The starting design is a 69-residue, three-helix minibinder set against an N-acetyltransferase family protein from Periweissella cryptocerci; the sequence shown may be one domain of it. A structure prediction model produced both the structures and the binding outcomes described here, and nothing was measured, so whether any design really binds is unknown.

Target sequence: MLAHILEETIQPKAPTNINPNIAFRLAEANDLPIFTAIYNESIRTRGITTDLEEQTVEQRRGWFEAHQNDPRHPIFAAVENNQVVGYGSLSVYRPRKGVDAVAEISYYFDHSVRGKGFGSAIMDYLISYAQTQGFSNLLAFVNGLNETSAGLLTKFGFAEWGRFPGISFDGEFFHDQIIFGRKI
Starting design: SNRPLTPAERARNQRVNKESAEAFDRGDPERVIELLEQGPRGLLSPRLLRAVIRVLRADIAERRRRAQQ

A model of the two together, with the target as the first chain:
């Protein structure tokens, strides 16, 4: 009984999800291979993430465990027809009490589900969750080439709060890093 | 390949996902690959399926390399 009660009280409250074609749930350790495969596609695409070398499951395990142990900064798996097709997360912006109310937002989807509204669905979900956790602001760090992510963020009321010129190396060229922000 | 999955196909995919999750949790990525390679239609897109298998094979290779040190 106590373990059941603690498990229920630890679980984050599910945000509203208005897209019937996709469901969200907390990430599980056995999601790591597909999360890693999706993330590695972003590495190969260039101009999406600052990682330059494809990752193994073991290299990503530390990232997963940090989120798993912090219910304010979860990873959500995005599921279509019982298949994980993407994920999104809230991350610590900086480990300082003065910015505890700020989180970084991230999301990644397999290319096969583009154009199905899933980016909008996870954005709604993550923003709603962040509001339930008492965050005041969200940030997203976006490569200047990533117009798809910039467009989605703008649609959801994020604005360019900063731009660092030419600091992101993609293996061949340097690009701007854009900081999108939104008060929530 | 674009037709909706039948209820039977969905149930089969759920069983394969469960078995793969169990194999992964016990540290048996070779069994996960075996299940995915025998996997039924619509388990993952063909491209994503290959990508997941590639990630698992890379992990197996890294474990073997460390075991030789």
């Amino acid at each position: 009984m106590l373990a059941h009660i603690l498990e229920e009280t630890i679980q984050p409250k599910a945000p509203t999800n208005i897209n019937p074609n996709i469901a969200f749930r907390l990430a599980e350790a056995n999601d790591l291979p597909i999360f890693t495969a999706i993330y590695n596609e972003s590495i190969r695409t260039r101009g999406i993430t600052t990682d330059l070398e494809e990752q193994t499951v073991e290299q990503r395990r530390g990232w997963f465990e940090a989120h798993q142990n912090d219910p304010r900064h979860p990873i959500f798996a995005a599921v279509e027809n019982n298949q994980v097709v993407g994920y999104g997360s809230l991350s610590v912006y900086r480990p300082r009490k003065g910015v505890d109310a700020v989180a970084e937002i991230s999301y990644y989807f397999d290319h096969s589900v583009r154009g199905k509204g899933f980016g909008s669905a996870i954005m709604d979900y993550l923003i709603s969750y962040a509001q339930t956790q008492g965050f005041s602001n969200l940030l997203a760090f976006v490569n200047g080439l990533n117009e798809t992510s910039a467009g989605l963020l703008t649609k959801f009321g994020f604005a360019e709060w900063g731009r660092f010129p030419g600091i992101s190396f993609d293996g061949e060229f340097f690009h701007d890093q854009i900081i999108f922000g939104r008060k929530i | 390949s674009n037709r909706p999955l039948t209820p039977a196909e969905r149930a089969r995919n759920q069983r394969v996902n469960k078995e793969s999750a169990e194999a992964f949790d016990r540290g048996d990525p070779e069994r996960v690959i075996e299940l995915l390679e025998q996997g039924p239609r619509g388990l993952l897109s063909p491209r994503l399926l290959r990508a997941v298998i590639r990630v698992l094979r890379a992990d197996i290779a890294e474990r073997r390399r460390r075991a030789q040190q």

The binder lies along a target helix running from Asn30 to Thr45, with nearby loops and strands at its edges. From binder helix 1, Phe24 packs against target Ala29, Asn30, Pro33 and Val57, Ala21 rests on Asn30, and Asn17 hydrogen-bonds to the backbone of Asn82. From helix 3, Leu48 and Val52 cover Ile34, Val55 covers Thr36 and Ala37, and Leu56 meets Pro33. Charges frame this apolar strip: binder Arg47 pairs with target Glu41 and Asp110, and Arg54 with Glu54. Binder Asp59 hydrogen-bonds to the backbone of Val57 but lies close to the like-charged Glu58. In the loop before helix 3, the backbone of Leu43 hydrogen-bonds to Gln83.

Each step below is compared with the parent sequence, meaning the best design so far.

## Step 1: Leu43Lys

The mutation is Leu43Lys, in the loop before helix 3. Predicted affinity is lower, and the parent sequence stays as it was. Leu43 offers the target a backbone hydrogen bond to Gln83; with lysine, the model settles on no reliable pose, so the new contacts cannot be read. A charged side chain may simply suit this spot less well than an apolar one.

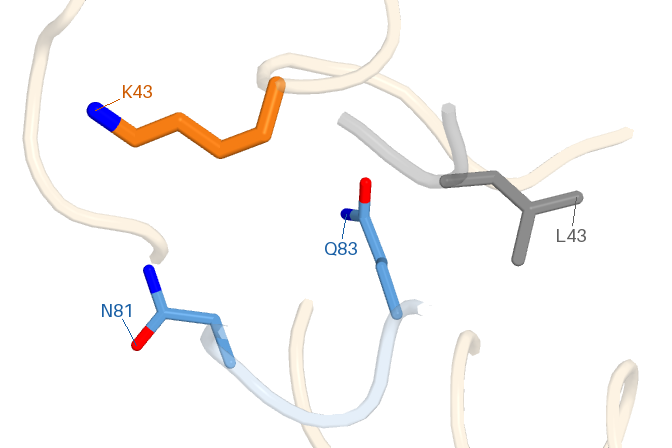
Leu43Lys laid onto the earlier pose, with the old side chain in gray, the new one in orange and target residues Asn81 and Gln83 in blue. Each close-up shows one of several predicted models, with close polar atoms joined by dashes; the text counts only contacts that most of the models share.

## Step 2: Leu43Lys + Leu48Gln

Leu43Lys returns, now joined by Leu48Gln in helix 3. The pair ranks far lower than the parent sequence and is dropped. Leu48 packs on target Ile34 and Asp110, while the variant's pose is too uncertain to interpret. Because Leu43Lys alone costs less, the glutamine probably adds harm of its own, perhaps by placing a polar group against Ile34.

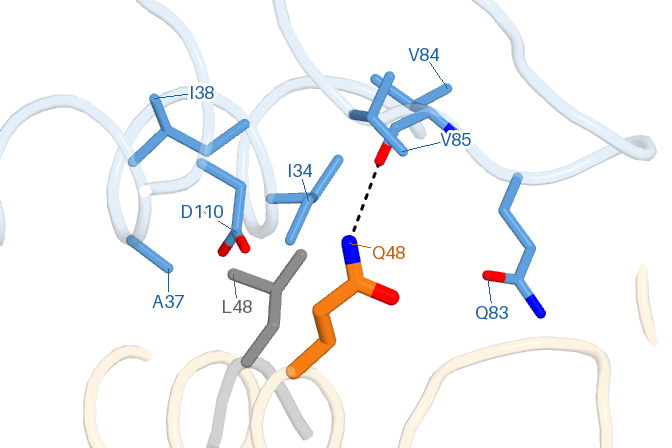
Leu48Gln beside target residues Ile34, Ala37, Ile38, Gln83, Val84, Val85 and Asp110.

## Step 3: Ala21Leu

Ala21Leu enlarges a small side chain on helix 1. Predicted affinity decreases sharply, and the parent sequence is kept. Alanine rests on target Asn30; for leucine, no dependable placement emerges. One likely reason is that a larger apolar side chain is poorly matched to this polar neighbor.

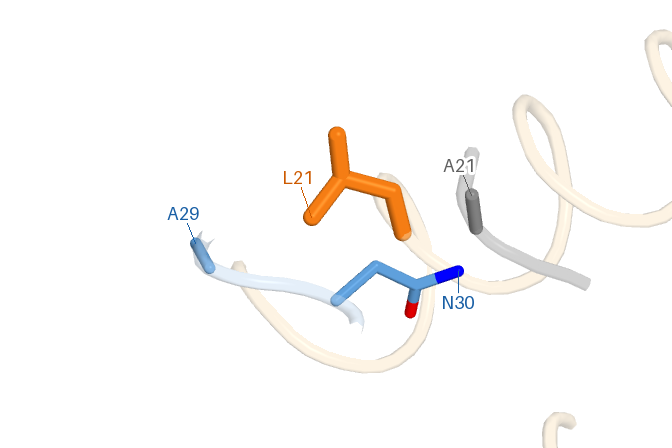
Ala21Leu beside target residues Ala29 and Asn30.

## Step 4: Ala21Lys

The same position now receives a long, charged side chain, Ala21Lys. It ranks higher and becomes the new parent sequence. Lys21 still packs on target Asn30, and binder Asp25 now packs there too. The lysine also comes near target Arg25, a like charge that should not help. The gain may reflect a polar, flexible side chain being more at ease here than leucine.

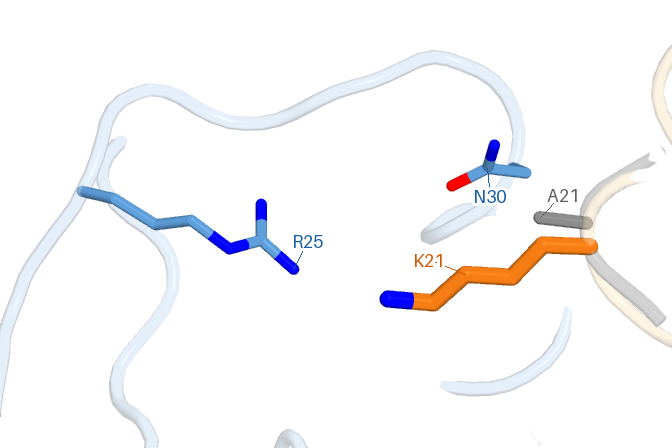
Ala21Lys beside target residues Arg25 and Asn30.

## Step 5: Leu48Lys

Leu48Lys puts a positive charge in helix 3. Predicted affinity is far lower, so the mutation is not carried forward. In the parent sequence, Leu48 packs on target Asp110; the lysine variant yields no trustworthy pose. Opposite charges might have paired here, yet any such attraction apparently does not repay the loss of an apolar side chain.

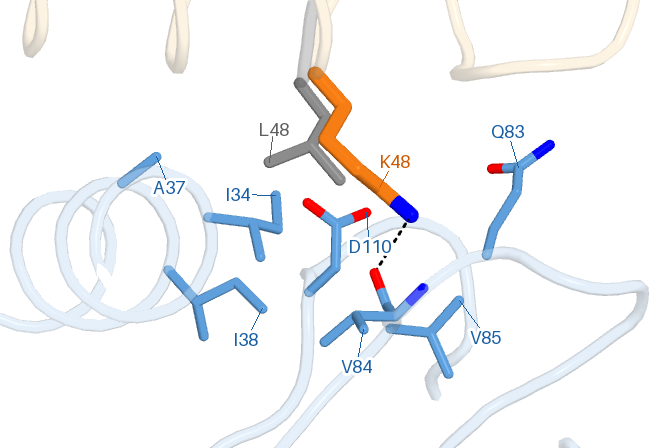
Leu48Lys beside target residues Ile34, Ala37, Ile38, Gln83, Val84, Val85 and Asp110.

## Step 6: Phe24Ile

Phe24Ile trades an aromatic ring on helix 1 for a smaller apolar side chain. The variant ranks far lower, leaving the parent sequence unchanged. Phe24 packs on target Ala29, Asn30, Pro33 and Val57, whereas the model cannot place the isoleucine version with confidence. In this background, the smaller side chain may cover too little of that surface.

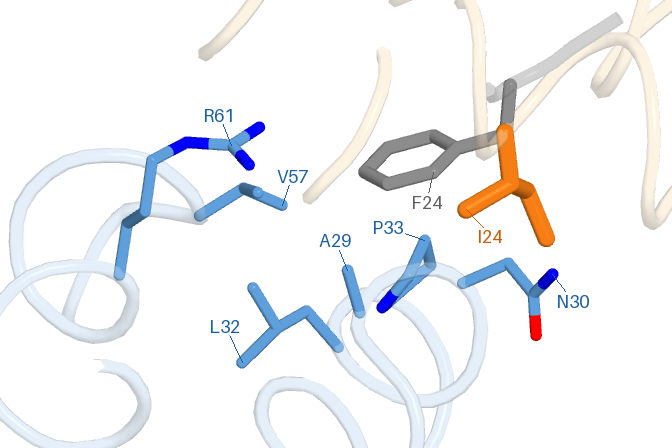
Phe24Ile laid onto the earlier pose, beside target residues Ala29, Asn30, Leu32, Pro33, Val57 and Arg61.

## Step 7: Leu43Ile + Arg54Ala

Two mutations come together, Leu43Ile in the loop and Arg54Ala in helix 3. Predicted affinity drops by a large margin, and both are discarded. Ile43 packs on target Gln83, which Leu43 only grazes, and binder Arg47 gains a salt bridge with Asp110. Ala54 has no steady target contact, but the arginine it replaces was listed only near the like-charged Arg44. Binder Lys21 and Asp25 also lose their contacts with Arg25 and Asn30. These changes do not clearly explain so large a fall, nor show which mutation causes it.

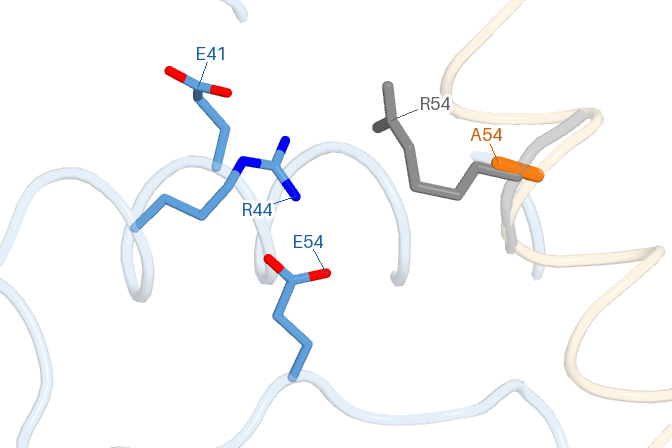
Arg54Ala beside target residues Glu41, Arg44 and Glu54.

## Step 8: Pro29Tyr + Asp59Thr

Pro29Tyr in helix 2 is combined with Asp59Thr in helix 3. The pair ranks higher and is carried forward. Pro29 has no steady target contact, while Tyr29 hydrogen-bonds to Glu58 and Arg61. Thr59 still packs on Val57 and hydrogen-bonds to its backbone, without the negative charge that Asp59 held near Glu58. Removing that repulsion may help, though the two mutations' shares cannot be separated. Binder Asp25 loses its contacts with Asn30 here as well, so that loss is evidently tolerable.

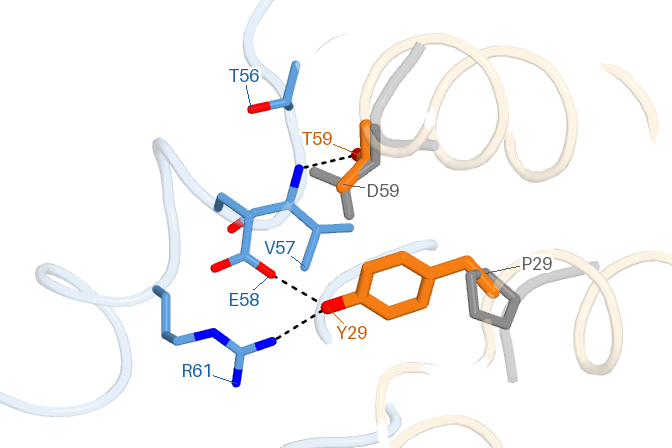
Pro29Tyr and Asp59Thr beside target residues Thr56, Val57, Glu58 and Arg61.

## Step 9: Ala51Met

Ala51Met lengthens an apolar side chain in helix 3. Predicted affinity is essentially unchanged, and the parent sequence stays. Ala51 only skims target Ala37; Met51 packs on both Ala37 and Glu41. Meanwhile, binder Phe24 no longer packs on Leu32. The added contact and the lost one may roughly cancel.

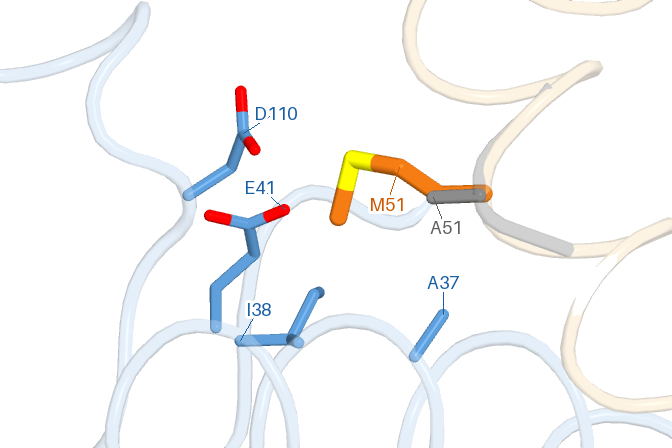
Ala51Met beside target residues Ala37, Ile38, Glu41 and Asp110.

## Step 10: Phe24Ile

Phe24Ile is tried again, this time with Tyr29 and Thr59 in place. Now it ranks higher and joins the parent sequence. Ile24 keeps its packing on target Ala29 and Pro33, gives up Asn30, Leu32 and Val57, and makes a backbone hydrogen bond to Arg61. Elsewhere, binder Asn17 hydrogen-bonds to Asn30 and Lys21 forms a salt bridge with Glu28. The reversal since step 6 suggests that the best size here depends on the surrounding binder residues.

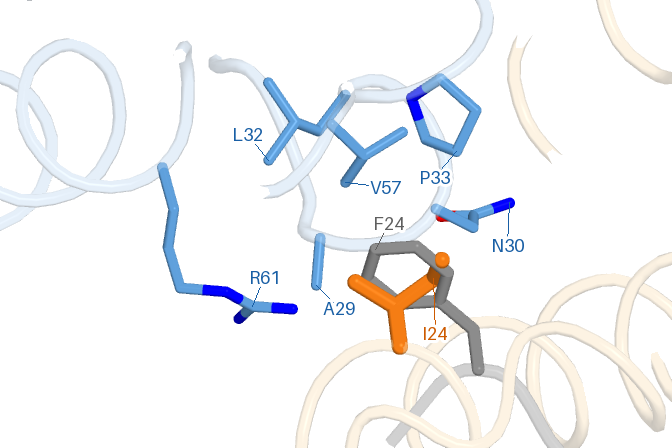
Phe24Ile beside target residues Ala29, Asn30, Leu32, Pro33, Val57 and Arg61.

## Step 11: Leu44Ser + Val55Gln

Leu44Ser in the loop accompanies Val55Gln in helix 3. Predicted affinity is much lower, and neither is kept. Leu44 packs on target Ile34, but Ser44 makes only slight contact with Asn81 and Gln83. Gln55 holds on to Ala37, loses Thr36, and gains hydrogen bonds to target Asn40 and the backbone of target Gln55. Those polar gains seem not to offset the apolar contact given up, though the pair leaves the blame unassigned.

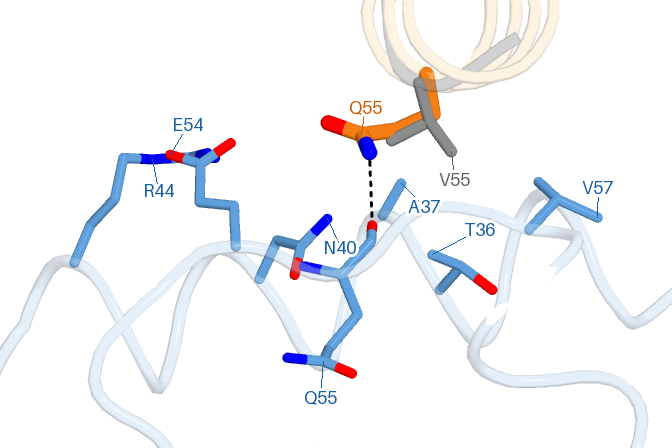
Val55Gln beside target residues Thr36, Ala37, Asn40, Arg44, Glu54, Gln55 and Val57.

## Step 12: Leu43Glu + Arg63Ala

Leu43Glu arrives with Arg63Ala, near the end of helix 3. The double variant ranks far lower than the parent sequence, which remains in use. Leu43 touches target Asn82 and Gln83 only lightly, while Arg63 forms a salt bridge with Glu58. No reliable pose is available for the variant. Losing the positive charge opposite Glu58 is a plausible cost, but the glutamate could matter as much.

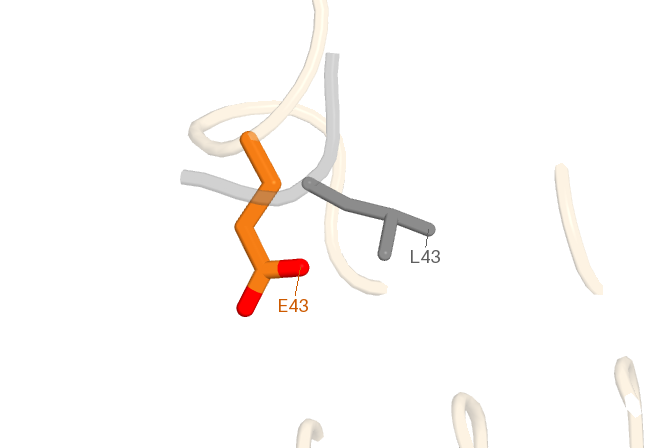
Leu43Glu, with no target residue close enough to be drawn.

## Step 13: Val52Phe

Val52Phe introduces an aromatic ring in the middle of helix 3. It ranks higher and is carried forward. Val52 packs on target Pro33 and Ile34; Phe52 covers both and reaches Ala37. Lys21 loses its salt bridge with Glu28, while Asn17 returns to the backbone of Asn82. The larger apolar side chain probably pays for itself by burying more of the target's apolar strip.

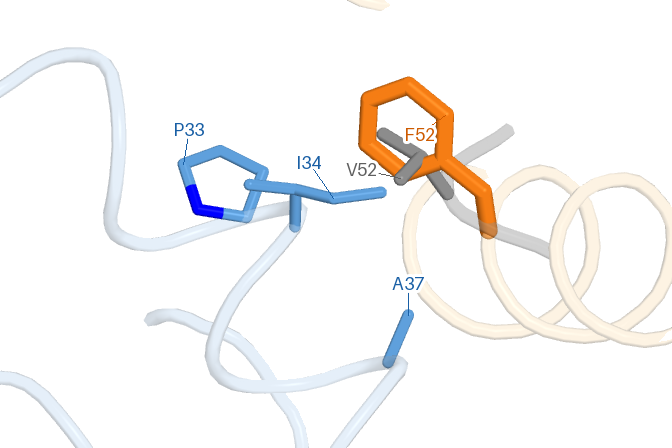
Val52Phe beside target residues Pro33, Ile34 and Ala37.

## Step 14: Tyr29Phe + Val55Ala

Tyr29Phe removes a hydroxyl in helix 2, and Val55Ala trims a side chain in helix 3. Predicted affinity barely moves, so the parent sequence is retained. Phe29 packs on target Pro33 and Val57 just as Tyr29 does. Ala55 only brushes Thr36 and Asn40, though binder Ala51 now packs on Ala37. The aromatic ring may matter more than the hydroxyl, unless the two mutations offset each other.

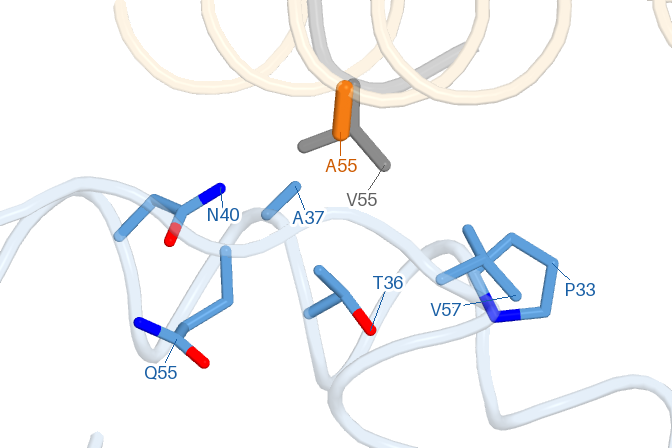
Val55Ala beside target residues Pro33, Thr36, Ala37, Asn40, Gln55 and Val57.

## Step 15: Asn17Leu

Asn17Leu replaces a polar side chain on helix 1 with an apolar one. The variant ranks about level with the parent sequence and is not adopted. Asn17 hydrogen-bonds to the backbone of target Asn82, whereas Leu17 packs on the same residue. One kind of contact appears to stand in for the other.

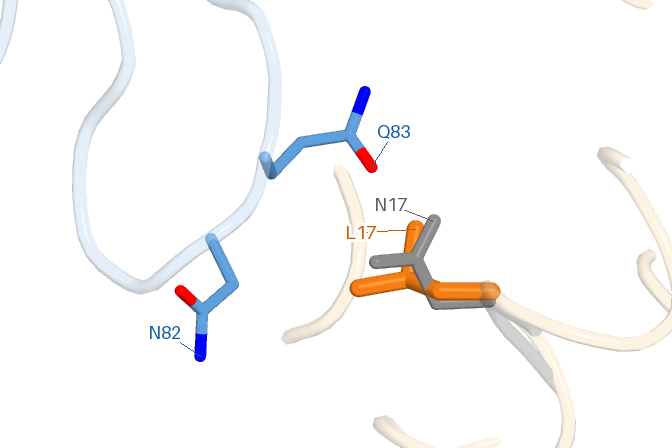
Asn17Leu beside target residues Asn82 and Gln83.

## Step 16: Glu62Ala

Glu62Ala shortens a charged side chain in helix 3. Predicted affinity holds steady, and the parent sequence continues. Glu62 packs on target Thr56 and hydrogen-bonds to it; Ala62 hardly reaches it. This polar contact therefore seems to contribute little.

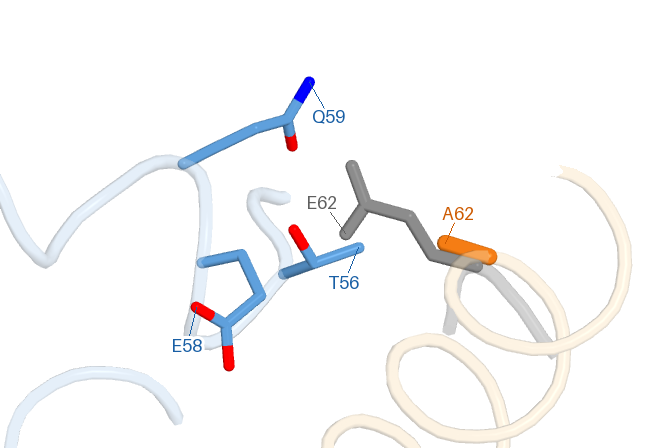
Glu62Ala beside target residues Thr56, Glu58 and Gln59.

## Step 17: Leu56Lys

Leu56Lys places a charge in helix 3. Predicted affinity falls steeply, and the mutation is rejected. Leu56 makes only light contact with target Pro33, and the lysine variant has no pose worth reading. So slight a contact does not account for the size of the drop.

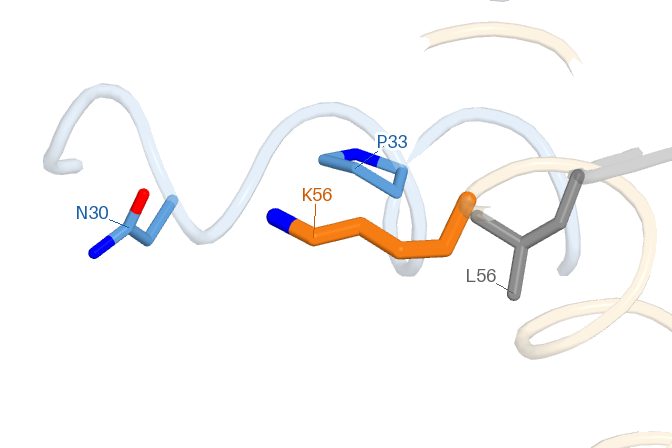
Leu56Lys beside target residues Asn30 and Pro33.

## Step 18: Arg54His + Val55Gly

Arg54His and Val55Gly alter neighboring positions in helix 3. Together they rank far lower, and the parent sequence stands. Arg54 forms salt bridges with target Glu41 and Glu54 and packs on Arg44; His54 only lightly touches Arg44 and Glu54. Val55 packs on Thr36 and Ala37, while Gly55 has no steady contact. Lost charge pairing is a likely contributor, but the glycine may share the cost.

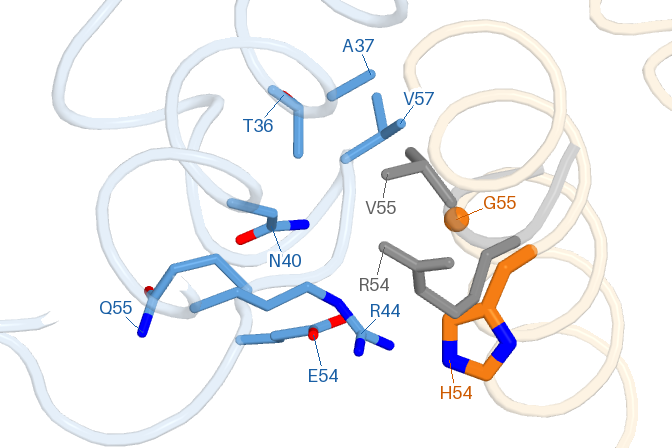
Arg54His and Val55Gly beside target residues Thr36, Ala37, Asn40, Arg44, Glu54, Gln55 and Val57.

## What this target wants from a binder

The best design is the parent sequence from step 13, carrying Ala21Lys, Phe24Ile, Pro29Tyr, Val52Phe and Asp59Thr. It ranks far higher than the starting design.

Final design: SNRPLTPAERARNQRVNKESKEAIDRGDYERVIELLEQGPRGLLSPRLLRAFIRVLRATIAERRRRAQQ

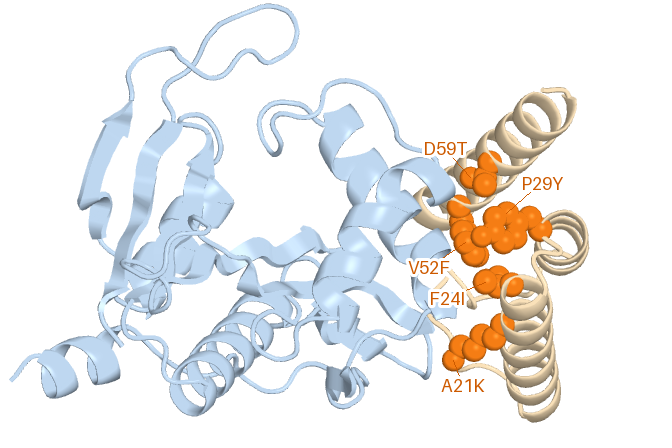
The whole final complex, with the target in pale blue, the binder in pale orange and the side chains that differ from the start as orange spheres.

The predictions favor an apolar center framed by matched charges. Binder position 48 should stay apolar against target Ile34, Ala37 and Ile38, since lysine there is costly. Position 52 favors a large aromatic side chain over Pro33, Ile34 and Ala37. Position 24 wants an apolar side chain whose best size depends on its surroundings, and position 29 appears to suit an aromatic one.

Near target Asn30, position 21 prefers lysine to alanine, and leucine is best avoided. Threonine at 59 keeps the contact with Val57 without placing a negative charge near Glu58, though its benefit was seen only alongside Tyr29. Arginines at 54 and 63 match the target's acidic Glu41, Glu54 and Glu58; replacing either came with a large loss, but always beside another mutation.

Leucine is the safest choice at 43 and 56, where lysine ranks lower, even though the target contacts do not fully explain why. Position 55 seems to accept valine or alanine, while glutamine and glycine appear only in poor pairs. Positions 17, 51 and 62 tolerate the changes tried, so they offer room for variation more than a route to stronger predicted binding.